Q: The target is the molybdopterin synthase sulfur carrier subunit from Bacteroidota: MIIKVLLFGVLAEKAGKEELKIENISSLDELNKHINDKYPSFKNIQFRFSVNRILISGNKKLKEGDEVAMLPPFAGG

The starting binder is a nanobody: EVQLVESGGGLVQPGGSLRLSCAASGRSISKYTVGWFRQAPGQEREFVALIFLPVDVKDYSDSAKGRFTISRDNAKNTVYLQMNSLKPEDTGVYFCAARDRTRVSERYWGQGTQVTVSS

Structure prediction before any mutation:
């Protein structure tokens, strides 16, 4: 299962790209752990997740084809 | 370069509605993060609403939730703020701001439009 993760703001700037494709992730909690492990440059950056254009404040189960975005605050930057 | 021009402000009675427009020129803002901010005299500028483009994810301040709606019209290169149930504390100059999705240091501001909510 492949999840498309869109990066915004400082996250995209630090990663040098606007999109990640991540395998074998079935929930936002798993995704967040993967991001923390693989992208240490994101450490201490505030952001929220959206799934299919809806802001999510907790965990959410993911399925094939879901579009996840990582959205830092506008004013924080 | 992006130039932003706000319009739609004015004087309105409490409980009334206004629709603000933020018209962009110079470059398409279809992949920008666009927001509305407001400032009352003697106060710091405060966040009102934000839309992340192109994904259309929207965010609002506590004071705006349930009363204000941010939206966009890509064909007109314009972002809107529909303000309903206006209160005197909503009075201020409303500024539009835009930032490229990936270049966080490039932030553009409009000149502002006055909103006055008064009997």

Where do they meet?

A: The nanobody covers the target's strands around F8, R48 and L71, the stretch from G9 to E18, and the tail bearing F74. Numbering runs sequentially along each chain. All structures and binding effects here are predicted, not measured. Each round modifies the reference, the best design so far, and is compared with it.

Q: What comes of L50F/R101K in the binder? L50 in CDR2 touches target F74. R101 in CDR3 lies against target F8, salt-bridges E18 and hydrogen-bonds to the backbone at L7, G9 and E18.

A: It ranks worse. No reliable pose emerges, so neither change can be singled out.

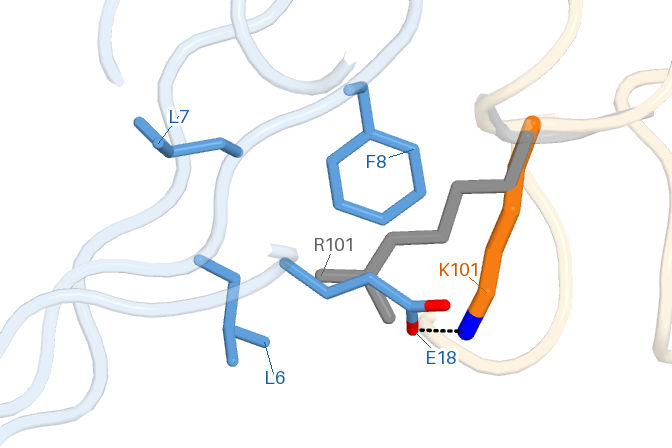
R101K near target L7, F8 and E18, with the old side chain gray, the new one orange and target residues blue. Throughout, dashed lines are the polar contacts of just the one model drawn; the text counts only contacts that most of the models share.

Q: And V57F/A97L/T102R? V57 in CDR2 sits among target S50, R53, L55 and L71; in CDR3, A97 meets target F74, and T102 meets A12 and E18.

A: That ranks far worse, with no dependable placement. All three side chains grow, so crowding is plausible.

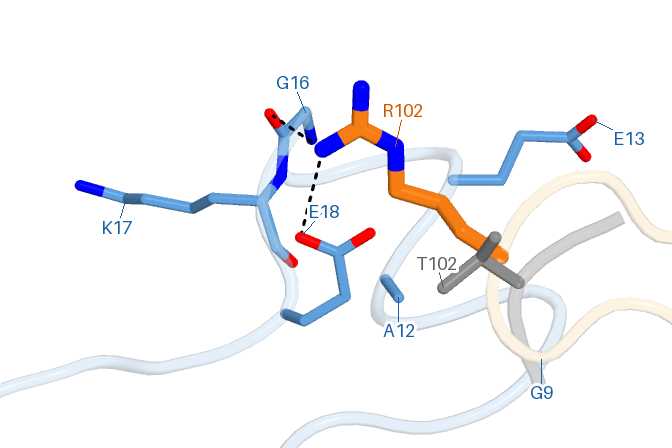
T102R near target A12, E13 and E18.

Q: What about R101N alone, replacing the partner of target E18?

A: The ranking holds about level, and the reference stays. The salt bridge and several nearby contacts go, but the backbone bond to target G9 survives, and binder R107 gains one to F74's backbone. Arginine seems dispensable here.

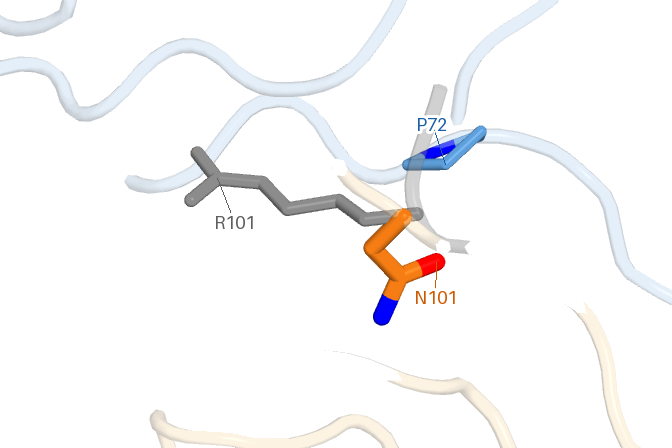
R101N near target P72, with the old binder laid onto the new pose.

Q: V55 in CDR2 rests on target F8. How does V55I fare?

A: It ranks far better and becomes the reference. Isoleucine keeps F8 and reaches target R53, its extra carbon probably filling a gap between them.

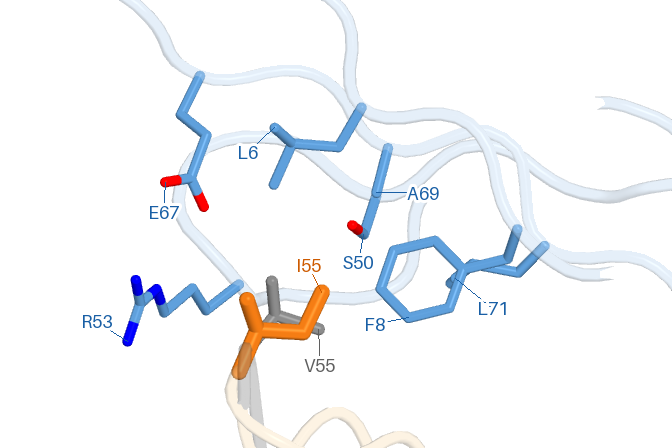
V55I near target L6, F8 and R53.

Q: Next is F52V/V57Q/R101H. F52 in CDR2 covers target F8 and L71, V57 also touches L71, and R101 pairs with E18.

A: The modelled interface deteriorates sharply, and the pose is uncertain. Stripping hydrophobic cover from L71 may contribute.

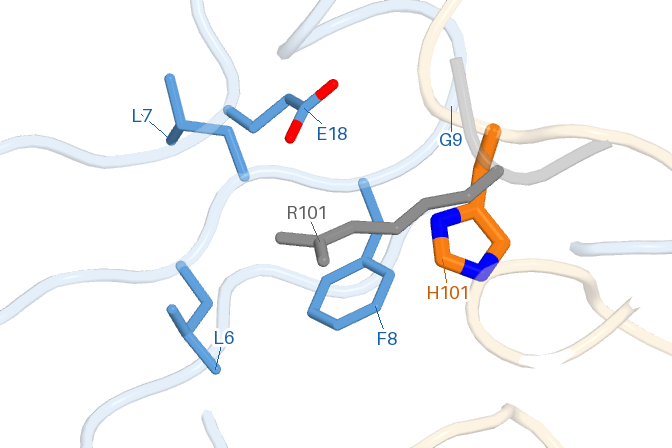
R101H near target F8, G9 and E18.

Q: And L53E/I55E/R101M? Binder L53 in CDR2 grazes target F8, I55 contacts F8 and R53, and R101 holds E18.

A: This ranks far worse, without a trustworthy pose. Carboxylates beside F8's nonpolar ring are a possible cause.

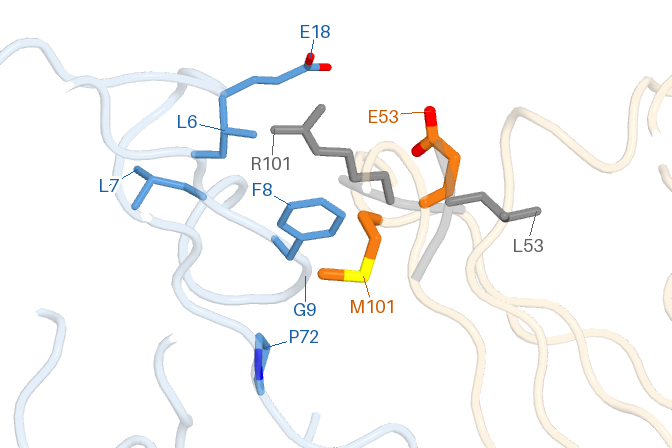
R101M and L53E near target F8 and E18, with the variant laid onto the earlier pose.

Q: What of L50M/I55L, at the contacts with target F74 and with F8 and R53?

A: The pair ranks worse. Both keep their partners, and the leucine adds target L6, but binder V57 leaves target S50 and R101 lies less closely against E18. Shape may matter as well as hydrophobicity.

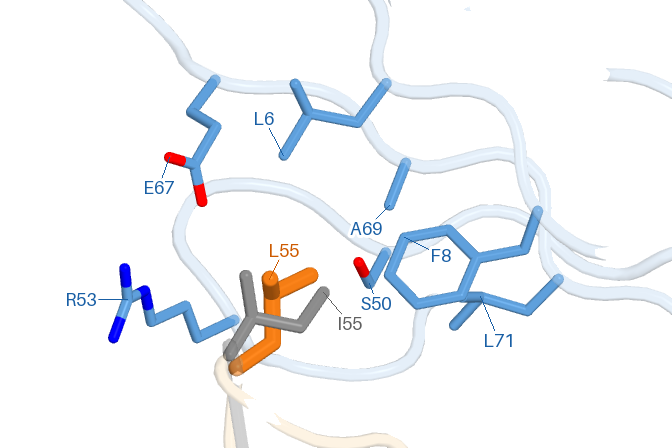
I55L near target L6, F8 and R53.

Q: How about D59Q/R99W? D59 in CDR2 salt-bridges target R48 and touches L55; R99 in CDR3 lies on target F74 and bonds to its backbone.

A: The modelled interface deteriorates. Glutamine only skims R48, and tryptophan touches F74 without the hydrogen bond, while binder A97 loses F74. Either missing polar link could be responsible.

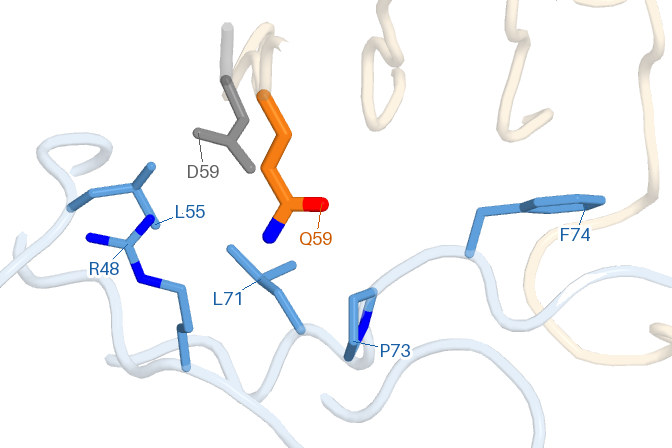
D59Q near target R48 and L55.

Q: T33 in CDR1 touches target F74. What does T33N do?

A: It ranks far worse. Asparagine only brushes F8 and F74, and binder R101 loses its bonds to the target backbone at L7 and E18. Threonine may help position CDR3.

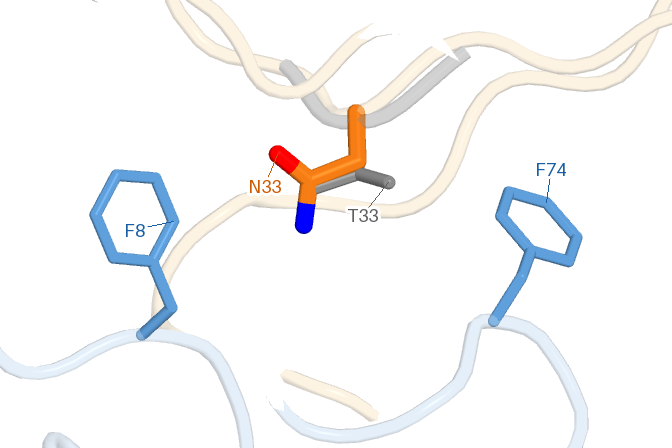
T33N near target F8 and F74.

Q: And L50D/R103M? L50 adjoins target F74, while R103 in CDR3 hardly reaches target E13.

A: The result ranks far worse. The pose shifts: aspartate pairs with target R48 and methionine meets V10 and P72, but binder A97 and R99 come off F74. The new salt bridge apparently cannot offset this disturbance.

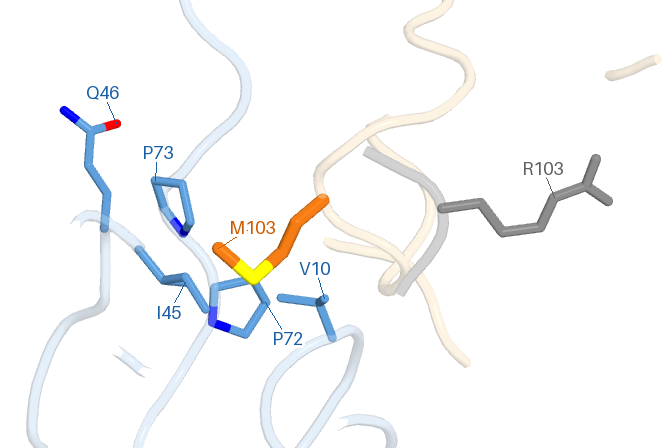
R103M near target V10 and P72, with the old binder laid onto the new pose.

Q: What happens with I55W, where isoleucine spans target F8 and R53?

A: The modelled interface deteriorates greatly. Tryptophan touches target L6, R53 and E67 but leaves F8, suggesting that it is too large for isoleucine's niche.

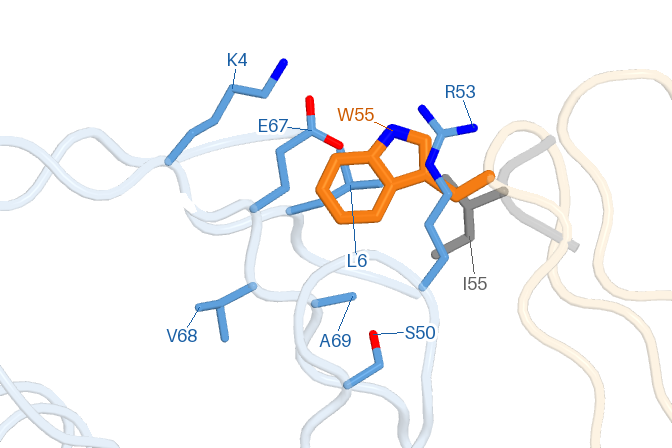
I55W near target L6, R53 and E67.

Q: Then F52Y/T102S? F52 lies on target F8 and L71, and T102 on A12 and E18.

A: The modelled interface improves, and both changes enter the reference. Tyrosine keeps the ring contacts and hydrogen-bonds to target P72's backbone, while serine bonds to E18. Either hydroxyl could supply the gain. Binder I55 now also touches target L6.

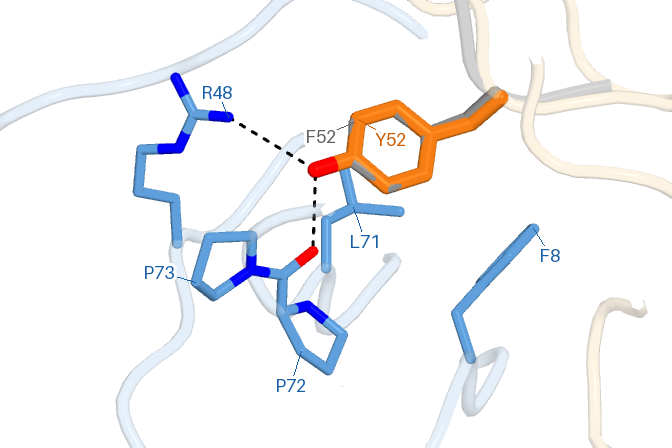
F52Y near target F8, L71 and P72.

Q: What about T33D/P54L/R99E? T33 now just skims target F8 and F74, P54 in CDR2 skims target R53, and R99 bonds to F74's backbone.

A: Together they rank worse. Both acids touch F74, but the hydrogen bond goes. Leucine reaches F8, while binder I55 loses target L6 and V57 loses S50, perhaps because CDR2 changes shape without its proline.

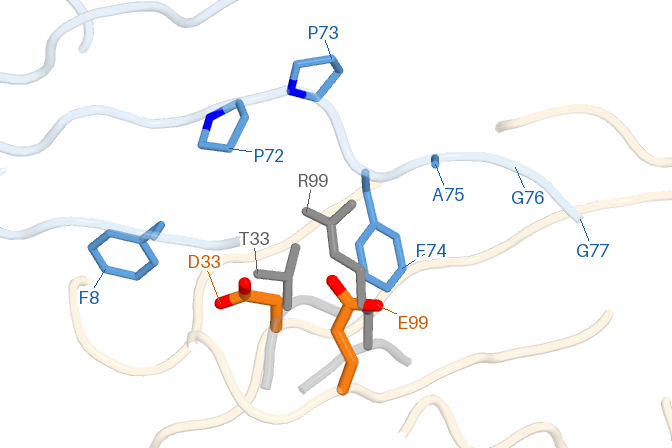
R99E and T33D near target F8, F74 and A75.

Q: And L53S/R107V? Binder L53 grazes target F8, and R107 in CDR3 grazes F74 and A75.

A: That combination ranks far worse. Valine settles against F74, serine stays marginal, and binder I55 loses target L6. These small differences hardly explain the drop.

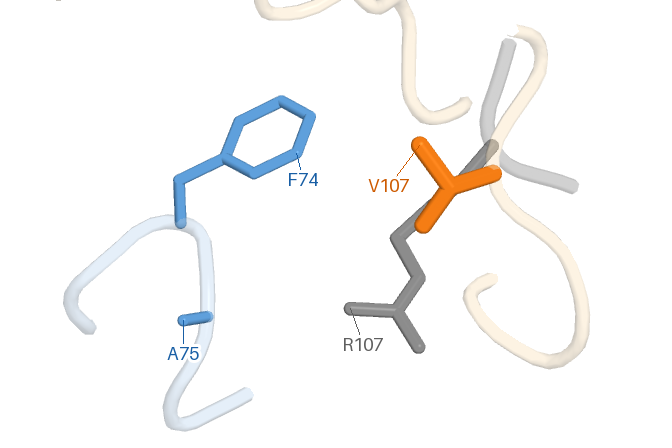
R107V near target F74 and A75.

Q: How does L53S/R99E do, replacing the light touch on target F8 and the bond to F74?

A: It ranks worse. Glutamate and binder R107 both bond to target A75's backbone, yet I55 again loses L6. L53S recurs, hinting that this leucine supports CDR2.

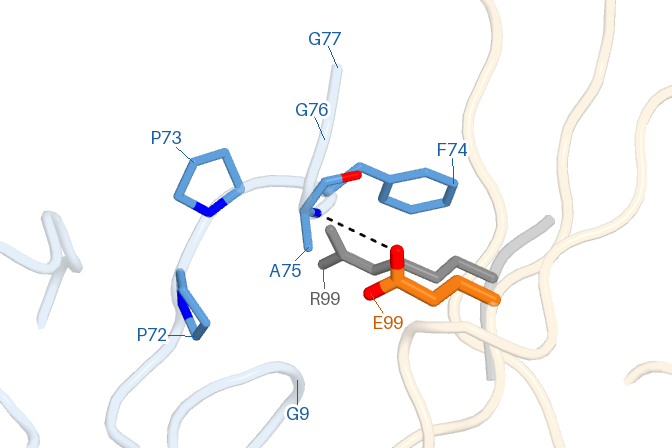
R99E near target F74, A75 and G76.

Q: What of Y52F/L53D/S102A? Y52 bonds to target P72, binder L53 brushes F8, and S102 bonds to E18.

A: The modelled interface deteriorates markedly. Both hydrogen bonds vanish with the hydroxyls, and binder I55 leaves target L6. The hydroxyls may matter, but L53D confounds the comparison.

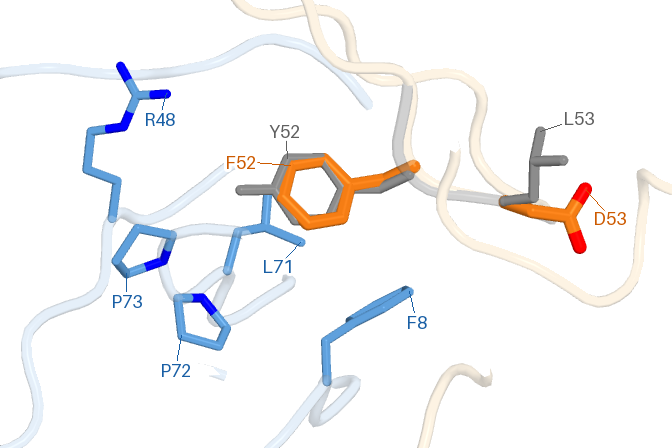
Y52F and L53D near target F8, L71 and P72.

Q: And L50R/Y52R, where leucine meets target F74 and tyrosine meets F8, L71 and P72?

A: It ranks far worse, and no convincing pose forms. Long cations probably suit poorly a nonpolar patch beside target R48.

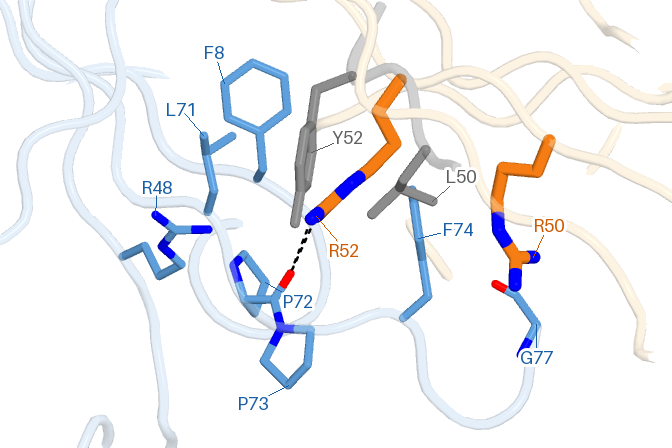
Y52R and L50R near target R48, L71 and F74.

Q: How about L50I/R99E/R107V? L50 and R99 lie against target F74, and R107 is at its fringe.

A: This ranks better, and all three carry forward. Each new side chain contacts F74, glutamate bonds to the target backbone at A75 and G76, and binder V104 gains A75. The tail seems better enclosed. R99E and R107V each lost ground alongside L53S, which adds suspicion to that serine, though no change here is isolated.

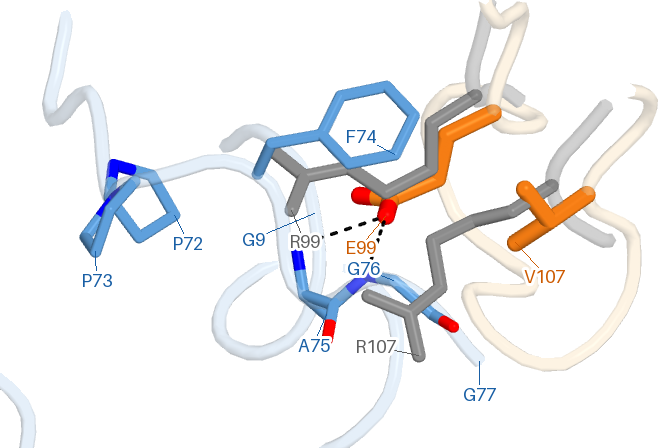
R99E and R107V near target F74, A75 and G76.

Q: And P54G/V104L? P54 skims target R53; V104 in CDR3 touches target G9, V10 and A75, and its backbone bonds to E13.

A: The design ranks far worse. Leucine adds side contact with E13, but binder E99 loses its bond to target G76, I55 loses L6, and S102 loosens against E18. Glycine's flexibility or leucine's bulk could be unsettling the loops.

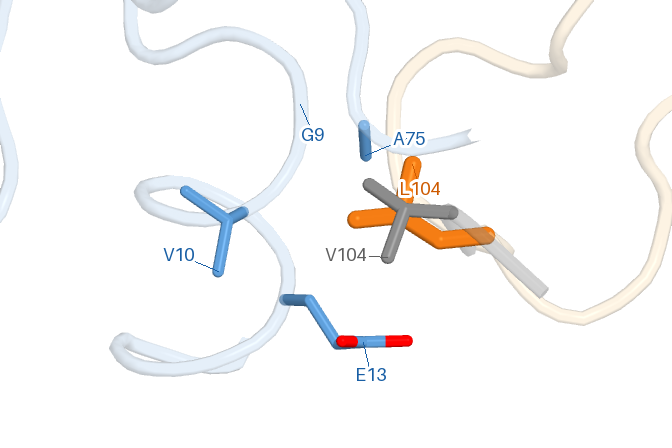
V104L near target V10, E13 and A75.

Q: Which design comes out best overall?

A: The one carrying L50I/F52Y/V55I/R99E/T102S/R107V, which ranks far better than the start and has a confidently predicted interface: EVQLVESGGGLVQPGGSLRLSCAASGRSISKYTVGWFRQAPGQEREFVAIIYLPIDVKDYSDSAKGRFTISRDNAKNTVYLQMNSLKPEDTGVYFCAAEDRSRVSEVYWGQGTQVTVSS

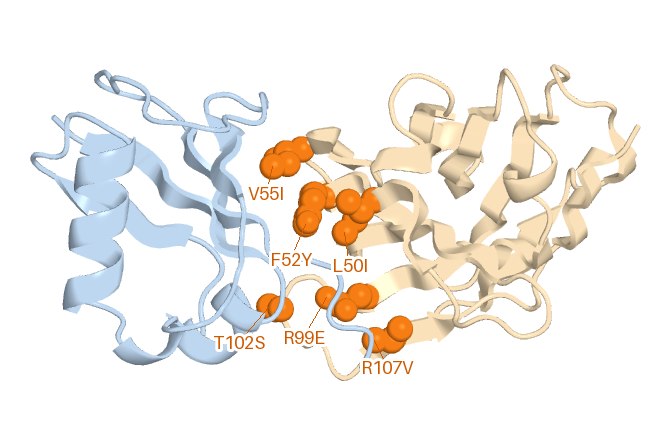
The final complex, with the target pale blue, the binder pale orange and side chains that differ from the start as orange spheres.

Q: What does this target want from a binder?

A: The predictions favor closely fitted nonpolar contact at two places. Target F74 is enclosed by binder F37, A97 and the branched I50 and V107. The patch around target F8 and L71 takes an aromatic Y52, a compact V57 and I55, the clearest single gain.

Polar partners border these patches: binder D59 for target R48, Y52's hydroxyl for P72, E99 for the A75 and G76 backbone, and S102 for E18. Binder V104 covers target G9 and V10, while position 101 pairs backbones with G9 and tolerates asparagine.

The predictions disfavor tryptophan at binder position 55 and asparagine at 33. Evidence from combined changes also argues against charges at 50, 52 and 55, and against replacing binder L53 or P54, however little they touch the target.